# Editing a minibinder against a general stress protein's split barrel domain

A tryptophan on one of the target's helices was the most distinctive residue of this site, which also took in nonpolar strand residues and a loop rich in leucine and proline. The target was a general stress protein FMN-binding split barrel domain-containing protein, possibly just one domain of it, and the binder was a helical minibinder of 69 residues. Every structure and binding outcome here was computed, and nothing was measured.

Target sequence: MSQLTLKDIADHVKHIDICMMTSKTPGGGLEARPMSNNKDVEYDGDSYFFANDTASAVREIENDPEVNLAYSRLPGLLSKPFFLSVSGRAQWIRDRAVMEQHWVPDLEAWFKDGLDTPGIVLIAVKAYALKYWDGNNEGELSV

Starting binder: SAHRRVLEGFLRQFEALAERHPDDMPLAAFIRQERRYIEETGDGISDGSFRITVAYYRQMLAAFRRANQ

This is the structural model for those sequences.
């Protein structure tokens, strides 16, 4: 069994449409919610999610940027399961130029006024550690 | 198959939730992903993979319900 590269992990992630993002609550606990993977670029350790600034995740990452992203790919008929745990730091971004960089037209189904949608922000998560389970082949990668 | 019908039952629950929350983008993406999975895998799914998938769907249904409270 060989160590996966970041490219190998990216190849898995492109087939995964949602992840669970865990963030710290104001009360000192943890909570998680599903996030839609913004498949605008090949995964390189950075993750991007458009959201509304009323979402609890936006308030929570502003208070403490430490987050986890959990990706799961269920086993197929001839394929093994894949799991990824991403340790990272999150921020929200309202800079128009940066948001334009990550916008894809399919998002108009959810944000009808596009980047003019009131309260729209971009959540960016910069990974610093990846842990994976590729069937029975597990490992870690620093980013 | 009996396994596929159980998984489709979960899919209908996700779809019903999405009808009540049509602006939930992650839920819509999840439904599309899992419909494809069930179509590709559901008729041939092993007992072990079925149990994993059911457990996963229960957790995700709870997560989406909490997210839409």
């Amino acid at each position: 069994m060989s160590q996966l590269t970041l490219k190998d992990i990216a190849d898995h992630v492109k087939h995964i449409d949602i992840c669970m993002m865990t963030s710290k609550t104001p009360g000192g606990g943890l909570e998680a919610r599903p996030m839609s993977n913004n498949k605008d670029v090949e995964y390189d350790g950075d993750s991007y999610f458009f959201a509304n600034d009323t979402a609890s995740a936006v308030r929570e990452i502003e208070n403490d940027p430490e987050v986890n992203l959990a990706y799961s790919r269920l086993p197929g008929l001839l394929s093994k399961p894949f799991f990824l745990s991403v340790s990272g730091r999150a921020q929200w971004i309202r800079d128009r130029a940066v948001m334009e960089q990550h916008w894809v037209p399919d998002l108009e189904a959810w944000f009808k006024d596009g980047l003019d949608t009131p309260g729209i922000v971009l959540i960016a998560v910069k990974a610093y550690a990846l842990k994976y389970w590729d069937g029975n082949n597990e490992g870690e990668l620093s980013v | 198959s009996a396994h596929r019908r159980v998984l489709e039952g979960f899919l209908r629950q996700f779809e019903a939730l999405a009808e009540r929350h049509p602006d939930d983008m992650p839920l819509a993406a999840f439904i599309r992903q899992e419909r494809r999975y069930i179509e590709e895998t559901g008729d041939g799914i092993s007992d072990g993979s079925f149990r994993i998938t059911v457990a996963y769907y229960r957790q995700m249904l709870a997560a989406f319900r909490r997210a839409n409270q």

In each round, a script made an edit to the best design so far, called the reference, and the variant was compared with it. The starting binder was the first reference.

## 1. M25Y

The edit put tyrosine in place of binder M25, a helix 2 residue that lay against the target's S36, L107 and W110. The variant was predicted to be a much weaker binder than the reference, and the edit was dropped.

The complex could not be modelled with confidence, so no new contacts could be assigned. Methionine is slender and flexible, and a rigid ring with a polar tip may have been unable to follow the same path between the target's strand and helix.

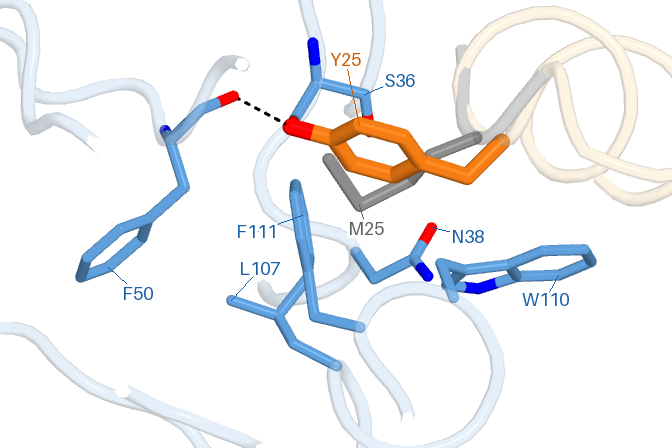
Binder edit M25Y near target S36, L107, W110 and F111, with the old side chain gray, the new one orange and the target's residues blue. The close-ups each come from a single predicted structure, whose polar contacts are dashed; the discussion ignores those that don't recur across predictions.

## 2. M25I

The same methionine, with its contacts to target S36, L107 and W110, was changed to isoleucine. This rendered the binder far less potent in the prediction, and M25 stayed.

Again no reliable pose emerged. Isoleucine is nonpolar and close to methionine in size, but it branches next to the backbone and has a shorter reach. Together with round 1, this suggested that the position needed a particular shape as well as hydrophobicity.

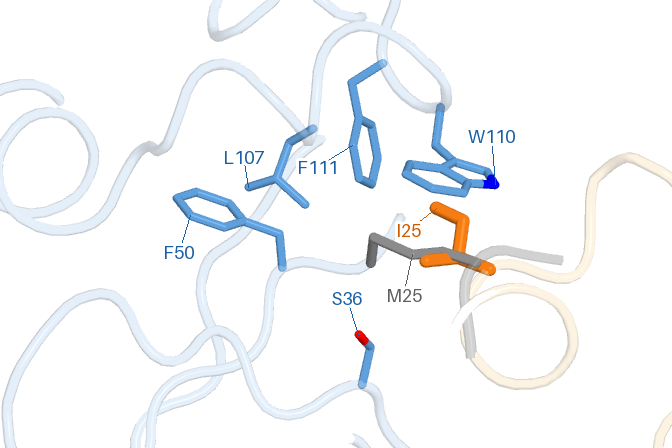
Binder edit M25I near target S36, F50, L107, W110 and F111.

## 3. D24A

Binder D24, in the loop just before helix 2, only grazed the target's W110. Incorporating alanine there was expected to reduce affinity sharply, and the edit was discarded.

The variant's placement was uncertain, and so faint a contact did not explain the loss. Aspartate often caps the start of a helix by accepting hydrogen bonds from the backbone, which alanine's side chain cannot do. D24 may therefore have helped to position its neighbors M25 and P26.

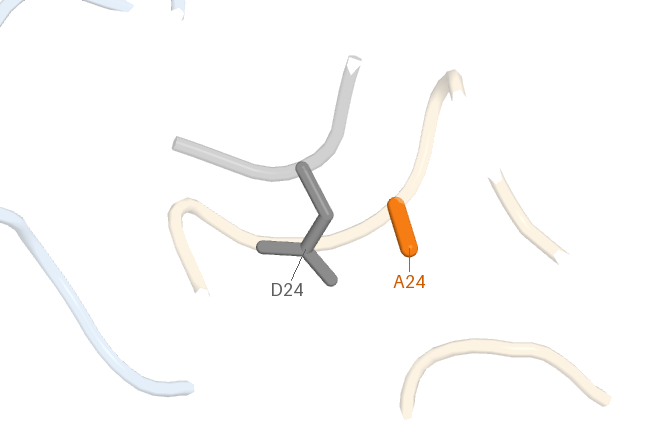
Binder edit D24A, with no target residue close enough to be drawn.

## 4. Y37K

Lysine replaced binder Y37 in helix 2. The tyrosine had rested on target L74 and P75 and made a hydrogen bond to the backbone of P75. Set against the reference, the variant was predicted to bind far more weakly, so Y37 remained.

No trustworthy complex was obtained. The edit exchanged a flat ring for a flexible, positively charged chain, which was probably a poor partner for this largely nonpolar loop.

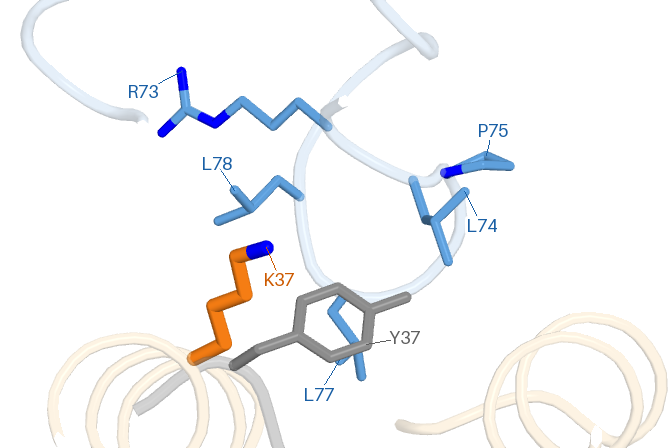
Binder edit Y37K near target R73, L74, P75 and L77.

## 5. I52Q

Binder I52, in helix 3, was only marginally in contact with the target's L74 when it was changed to glutamine. The modelled association was much weaker in the variant than in the reference, and the edit was set aside.

The variant had no well-defined binding position, and the old contact was too slight to account for that. A polar amide may have disturbed the nonpolar surface facing the target's loop, or the packing of the binder's own helices.

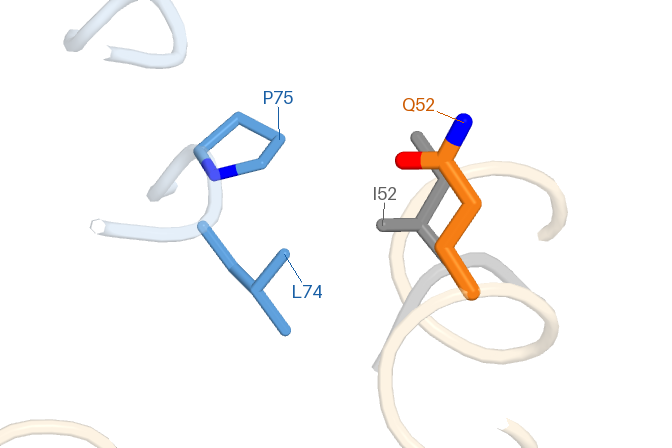
Binder edit I52Q beside target L74 and P75.

## 6. Q33E

Binder Q33, in helix 2, lay against the target's D17 and made a hydrogen bond to its backbone. The edit turned this amide into an acid. In predicted binding, Q33E made the binder far inferior to the reference, and it was not kept.

The pose was too uncertain to read contacts from. Glutamate has nearly the shape of glutamine, but its charged side chain cannot donate a hydrogen bond, and it would bring a negative charge next to D17. Either effect could have caused the loss.

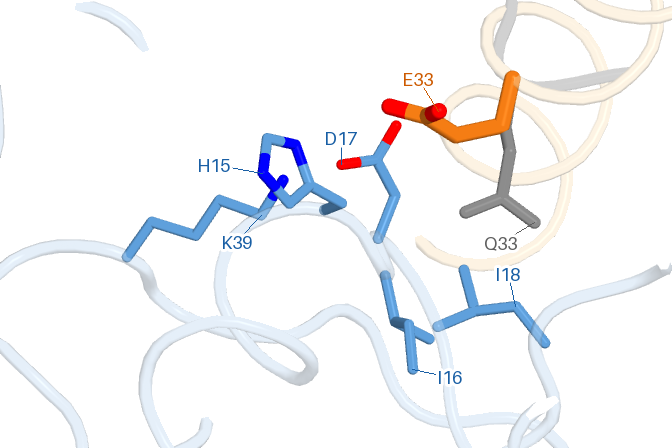
Binder edit Q33E, laid onto the earlier design's pose, near target H15, I16, D17 and I18.

## 7. A28H

Histidine replaced binder A28, whose methyl group in helix 2 touched the target's W110. The variant was predicted to be a stronger binder and became the reference.

H28 had the same partner, W110. An imidazole ring offers a tryptophan more surface than a methyl group does, so the gain plausibly came from enlarging an existing contact.

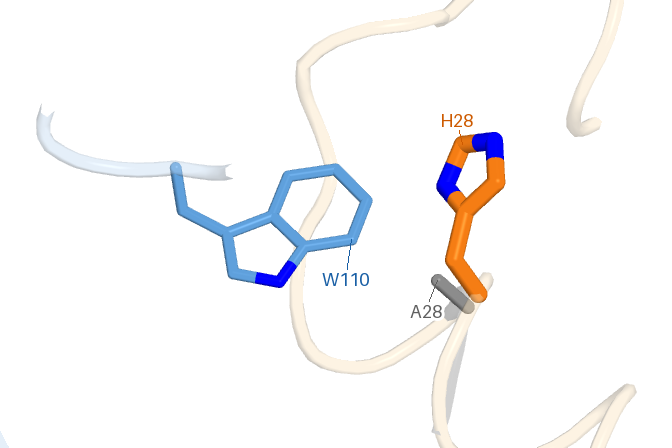
Binder edit A28H beside target W110.

## 8. A18F

Binder A18, in helix 1, had no consistent contact with the target and was changed to phenylalanine. The edit rendered the binder more potent in the prediction, and it was carried forward with A28H.

F18 reached the target's W110, bringing helix 1 into the interface, and elsewhere binder M60 picked up a contact with target I18. The likeliest reason for the gain was that the phenyl ring covered more of the tryptophan, alongside binder M25 and H28.

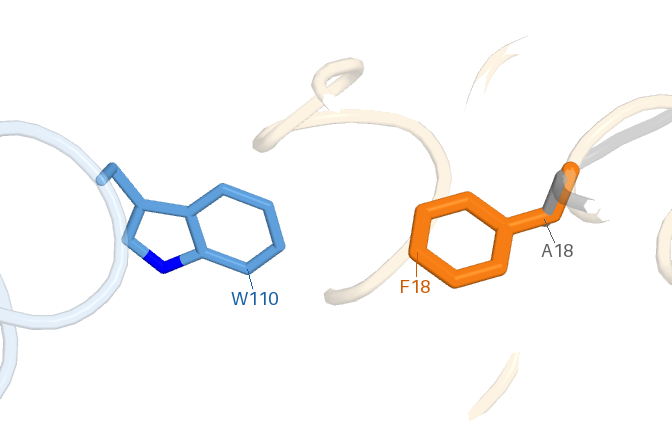
Binder edit A18F beside target W110.

## 9. S49D

Binder S49, in helix 3, sat against the target's P75. Incorporating aspartate was expected to lower affinity greatly, and the reference was unchanged.

D49 still touched P75, but binder M25 lost a contact it had by then with target F111, and binder M60 lost target I18. A carboxylate is costly to remove from water, and proline offers it no hydrogen bond in return. The distant losses suggested that the whole binder had shifted a little.

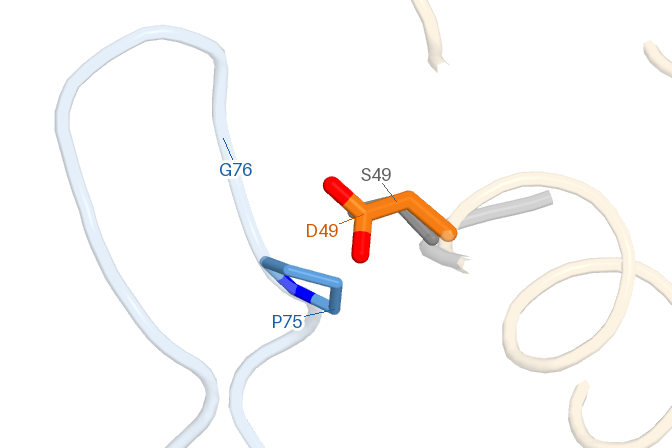
Binder edit S49D near target P75 and G76.

## 10. Y37H

Histidine replaced binder Y37, which in this reference leaned on target L74 and was hydrogen bonded to the backbone of P75. The variant and the reference were predicted to bind about equally, so Y37 was retained.

H37 kept the L74 contact without the hydrogen bond, and binder M60 no longer met target I18. Since histidine was tolerated and lysine was not, a ring against L74 seemed to matter more than the hydrogen bond did.

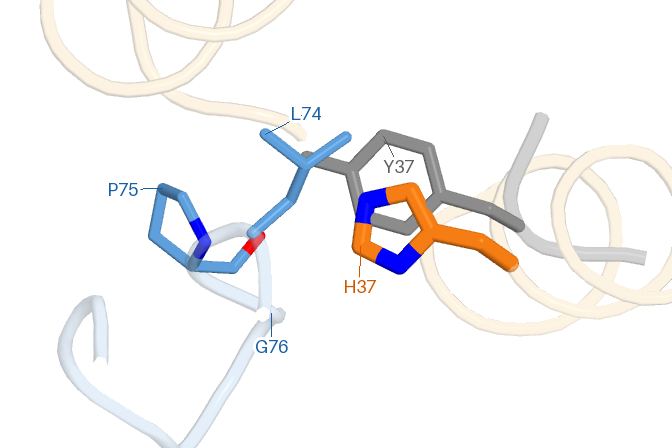
Binder edit Y37H near target L74, P75 and G76.

## 11. D24N

Binder D24, still just brushing the target's W110, was changed to asparagine. Binding was computed to be much weaker in the variant than in the reference, and the aspartate stayed.

The variant could not be placed reliably. Asparagine preserves aspartate's size and some of its capping ability, yet it fared poorly, as alanine had. Both edits removed the negative charge, which may have stabilized the start of helix 2, although the target contacts gave no explanation.

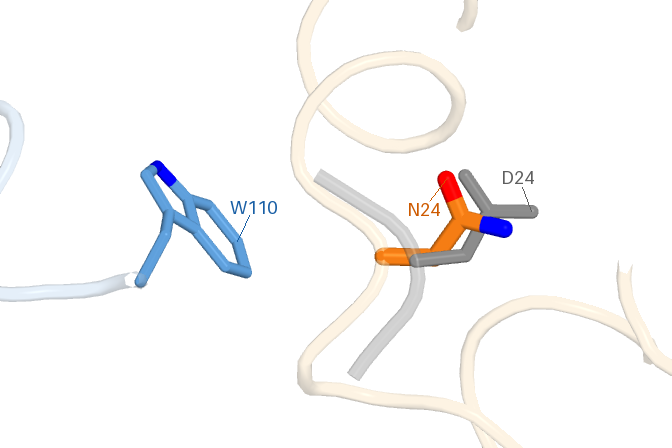
Binder edit D24N near target W110.

## 12. G42A

Binder G42, in the loop after helix 2, made no lasting contact with the target and was changed to alanine. By prediction, G42A made the binder superior to the reference, and it joined A18F and A28H.

A42 did not engage the target either, and the contact between binder M60 and target I18 was lost, so the interface did not explain the gain. Alanine restricts the backbone more than glycine and might have steadied the loop.

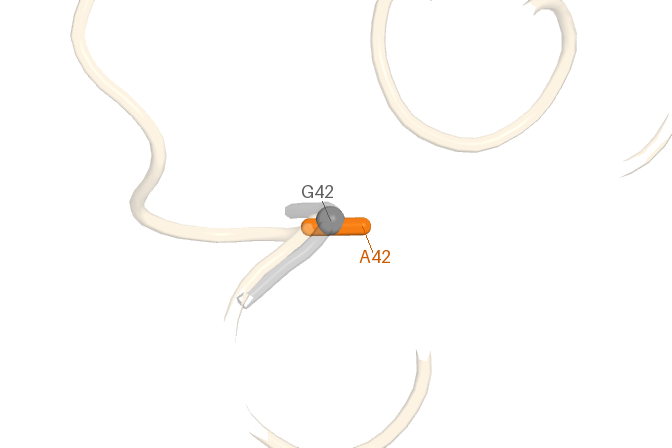
Binder edit G42A, with no target residue near enough to be drawn.

## 13. A67S

Serine replaced binder A67, near the end of helix 3, where it lightly touched the target's P34. The variant was predicted to be a weaker binder, and the edit was left behind.

S67 skimmed target R33 as well as P34 but made firm contact with neither. Serine is more polar than alanine and less favorable in a helix, so it may have loosened the helix end without gaining a useful interaction.

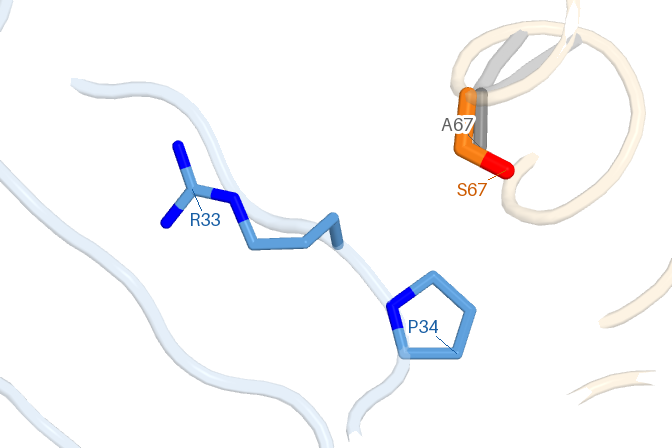
Binder edit A67S near target R33 and P34.

## 14. E34Q

Binder E34, in helix 2, had only a glancing contact with the target's L74 and was changed to glutamine. This rendered the binder more potent in the model, and the variant became the reference.

Q34 touched L74 just as lightly, but its neighbor, binder Q33, gained a hydrogen bond to the backbone of target H15. Removing a charge near the leucine may have let this part of the helix settle more favorably against the target.

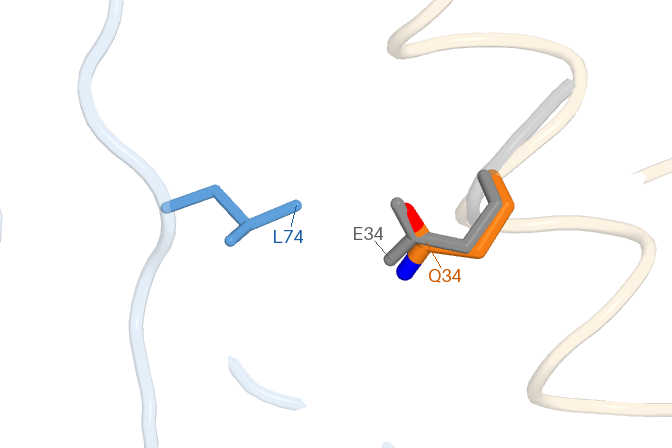
Binder edit E34Q beside target L74.

## 15. M25S

Serine replaced binder M25, which now lay against target S36, W110 and F111. Incorporating it was expected to cut affinity severely, and methionine was kept.

S25 held on to W110 alone. Binder P26 also lost target S36, and binder I52 lost a contact it had acquired with target P75. The short polar side chain probably left empty the space methionine had filled, consistent with the need for reach and shape inferred from tyrosine and isoleucine.

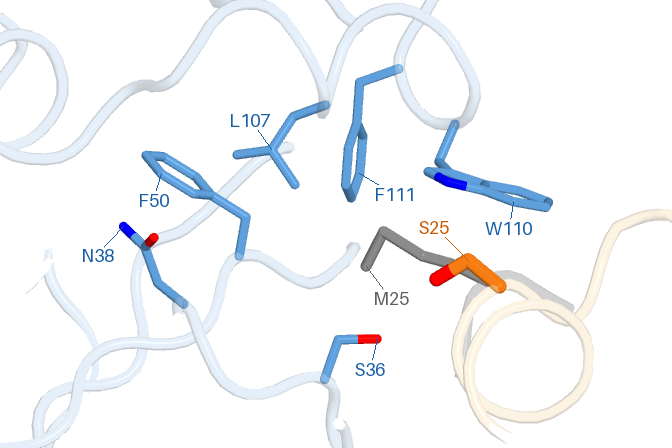
Binder edit M25S near target S36, L107, W110 and F111.

## 16. A42G

Binder A42, which had no regular target contact, was returned to glycine, this time with E34Q present. The variant and the reference were predicted to bind about the same, and A42 stayed.

G42 also remained clear of the target. The reversal did not undo the gain seen in round 12, so alanine's benefit was uncertain and may have depended on the rest of the sequence.

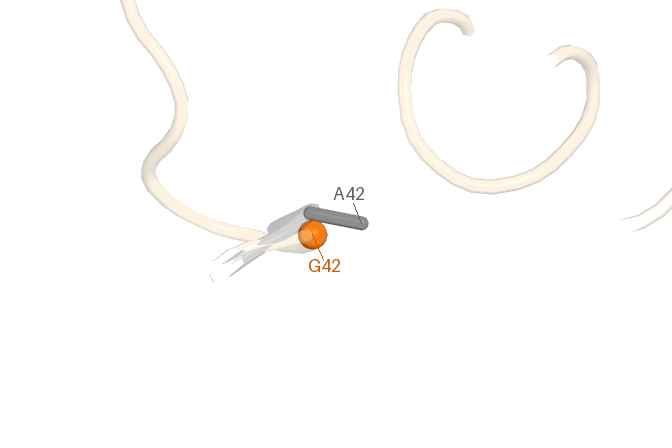
Binder edit A42G, with no target residue within drawing range.

## The resulting design

The best design overall carried A18F/A28H/E34Q/G42A. It was predicted to bind far better than the starting binder, and its interface was modelled with confidence.

Final binder: SAHRRVLEGFLRQFEALFERHPDDMPLHAFIRQQRRYIEETADGISDGSFRITVAYYRQMLAAFRRANQ

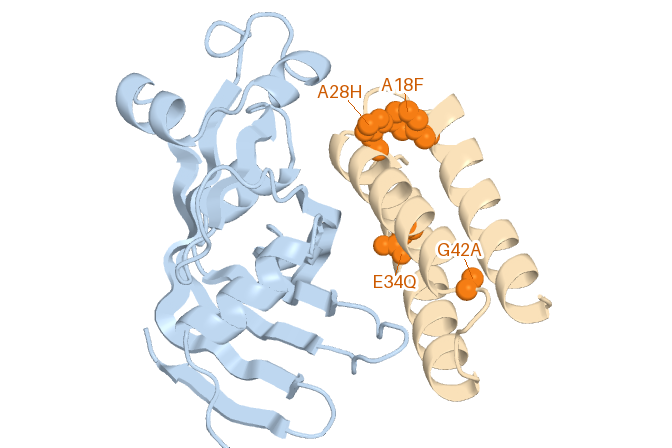
The whole final complex, with the target pale blue, the binder pale orange and the side chains that differ from the start shown as orange spheres.

## What this target wanted from a binder

The predictions favored surrounding the target's W110 with rings at binder positions 18 and 28 and a long, flexible methionine at 25, which also reached target S36 and F111. Bulkier, branched and small polar replacements for that methionine all fared badly. The preceding binder residue, D24, was best left as aspartate despite its minimal contact.

At the target loop from L74 to L77, the predictions favored a ring at binder position 37, either tyrosine or histidine, with a small neutral residue at 49 and a nonpolar one at 52. Near target H15 and D17, they favored glutamine at binder position 33 for its hydrogen bonds to the backbone, and a neutral glutamine beside it at 34.

Binder P26, F30, M60, A63 and F64 covered the target's strands around I18, M20 and P34, while binder T41, T53 and Y56 lined the loop and nearby S72. These positions were never edited, so their preferences remained untested, and the preference at binder position 42 was unclear.

The predictions argued against new charges at binder positions 33, 37 and 49, and against polar replacements for binder I52 and A67. They favored a mostly nonpolar, closely fitted face, with neutral polar groups where the target's backbone was available.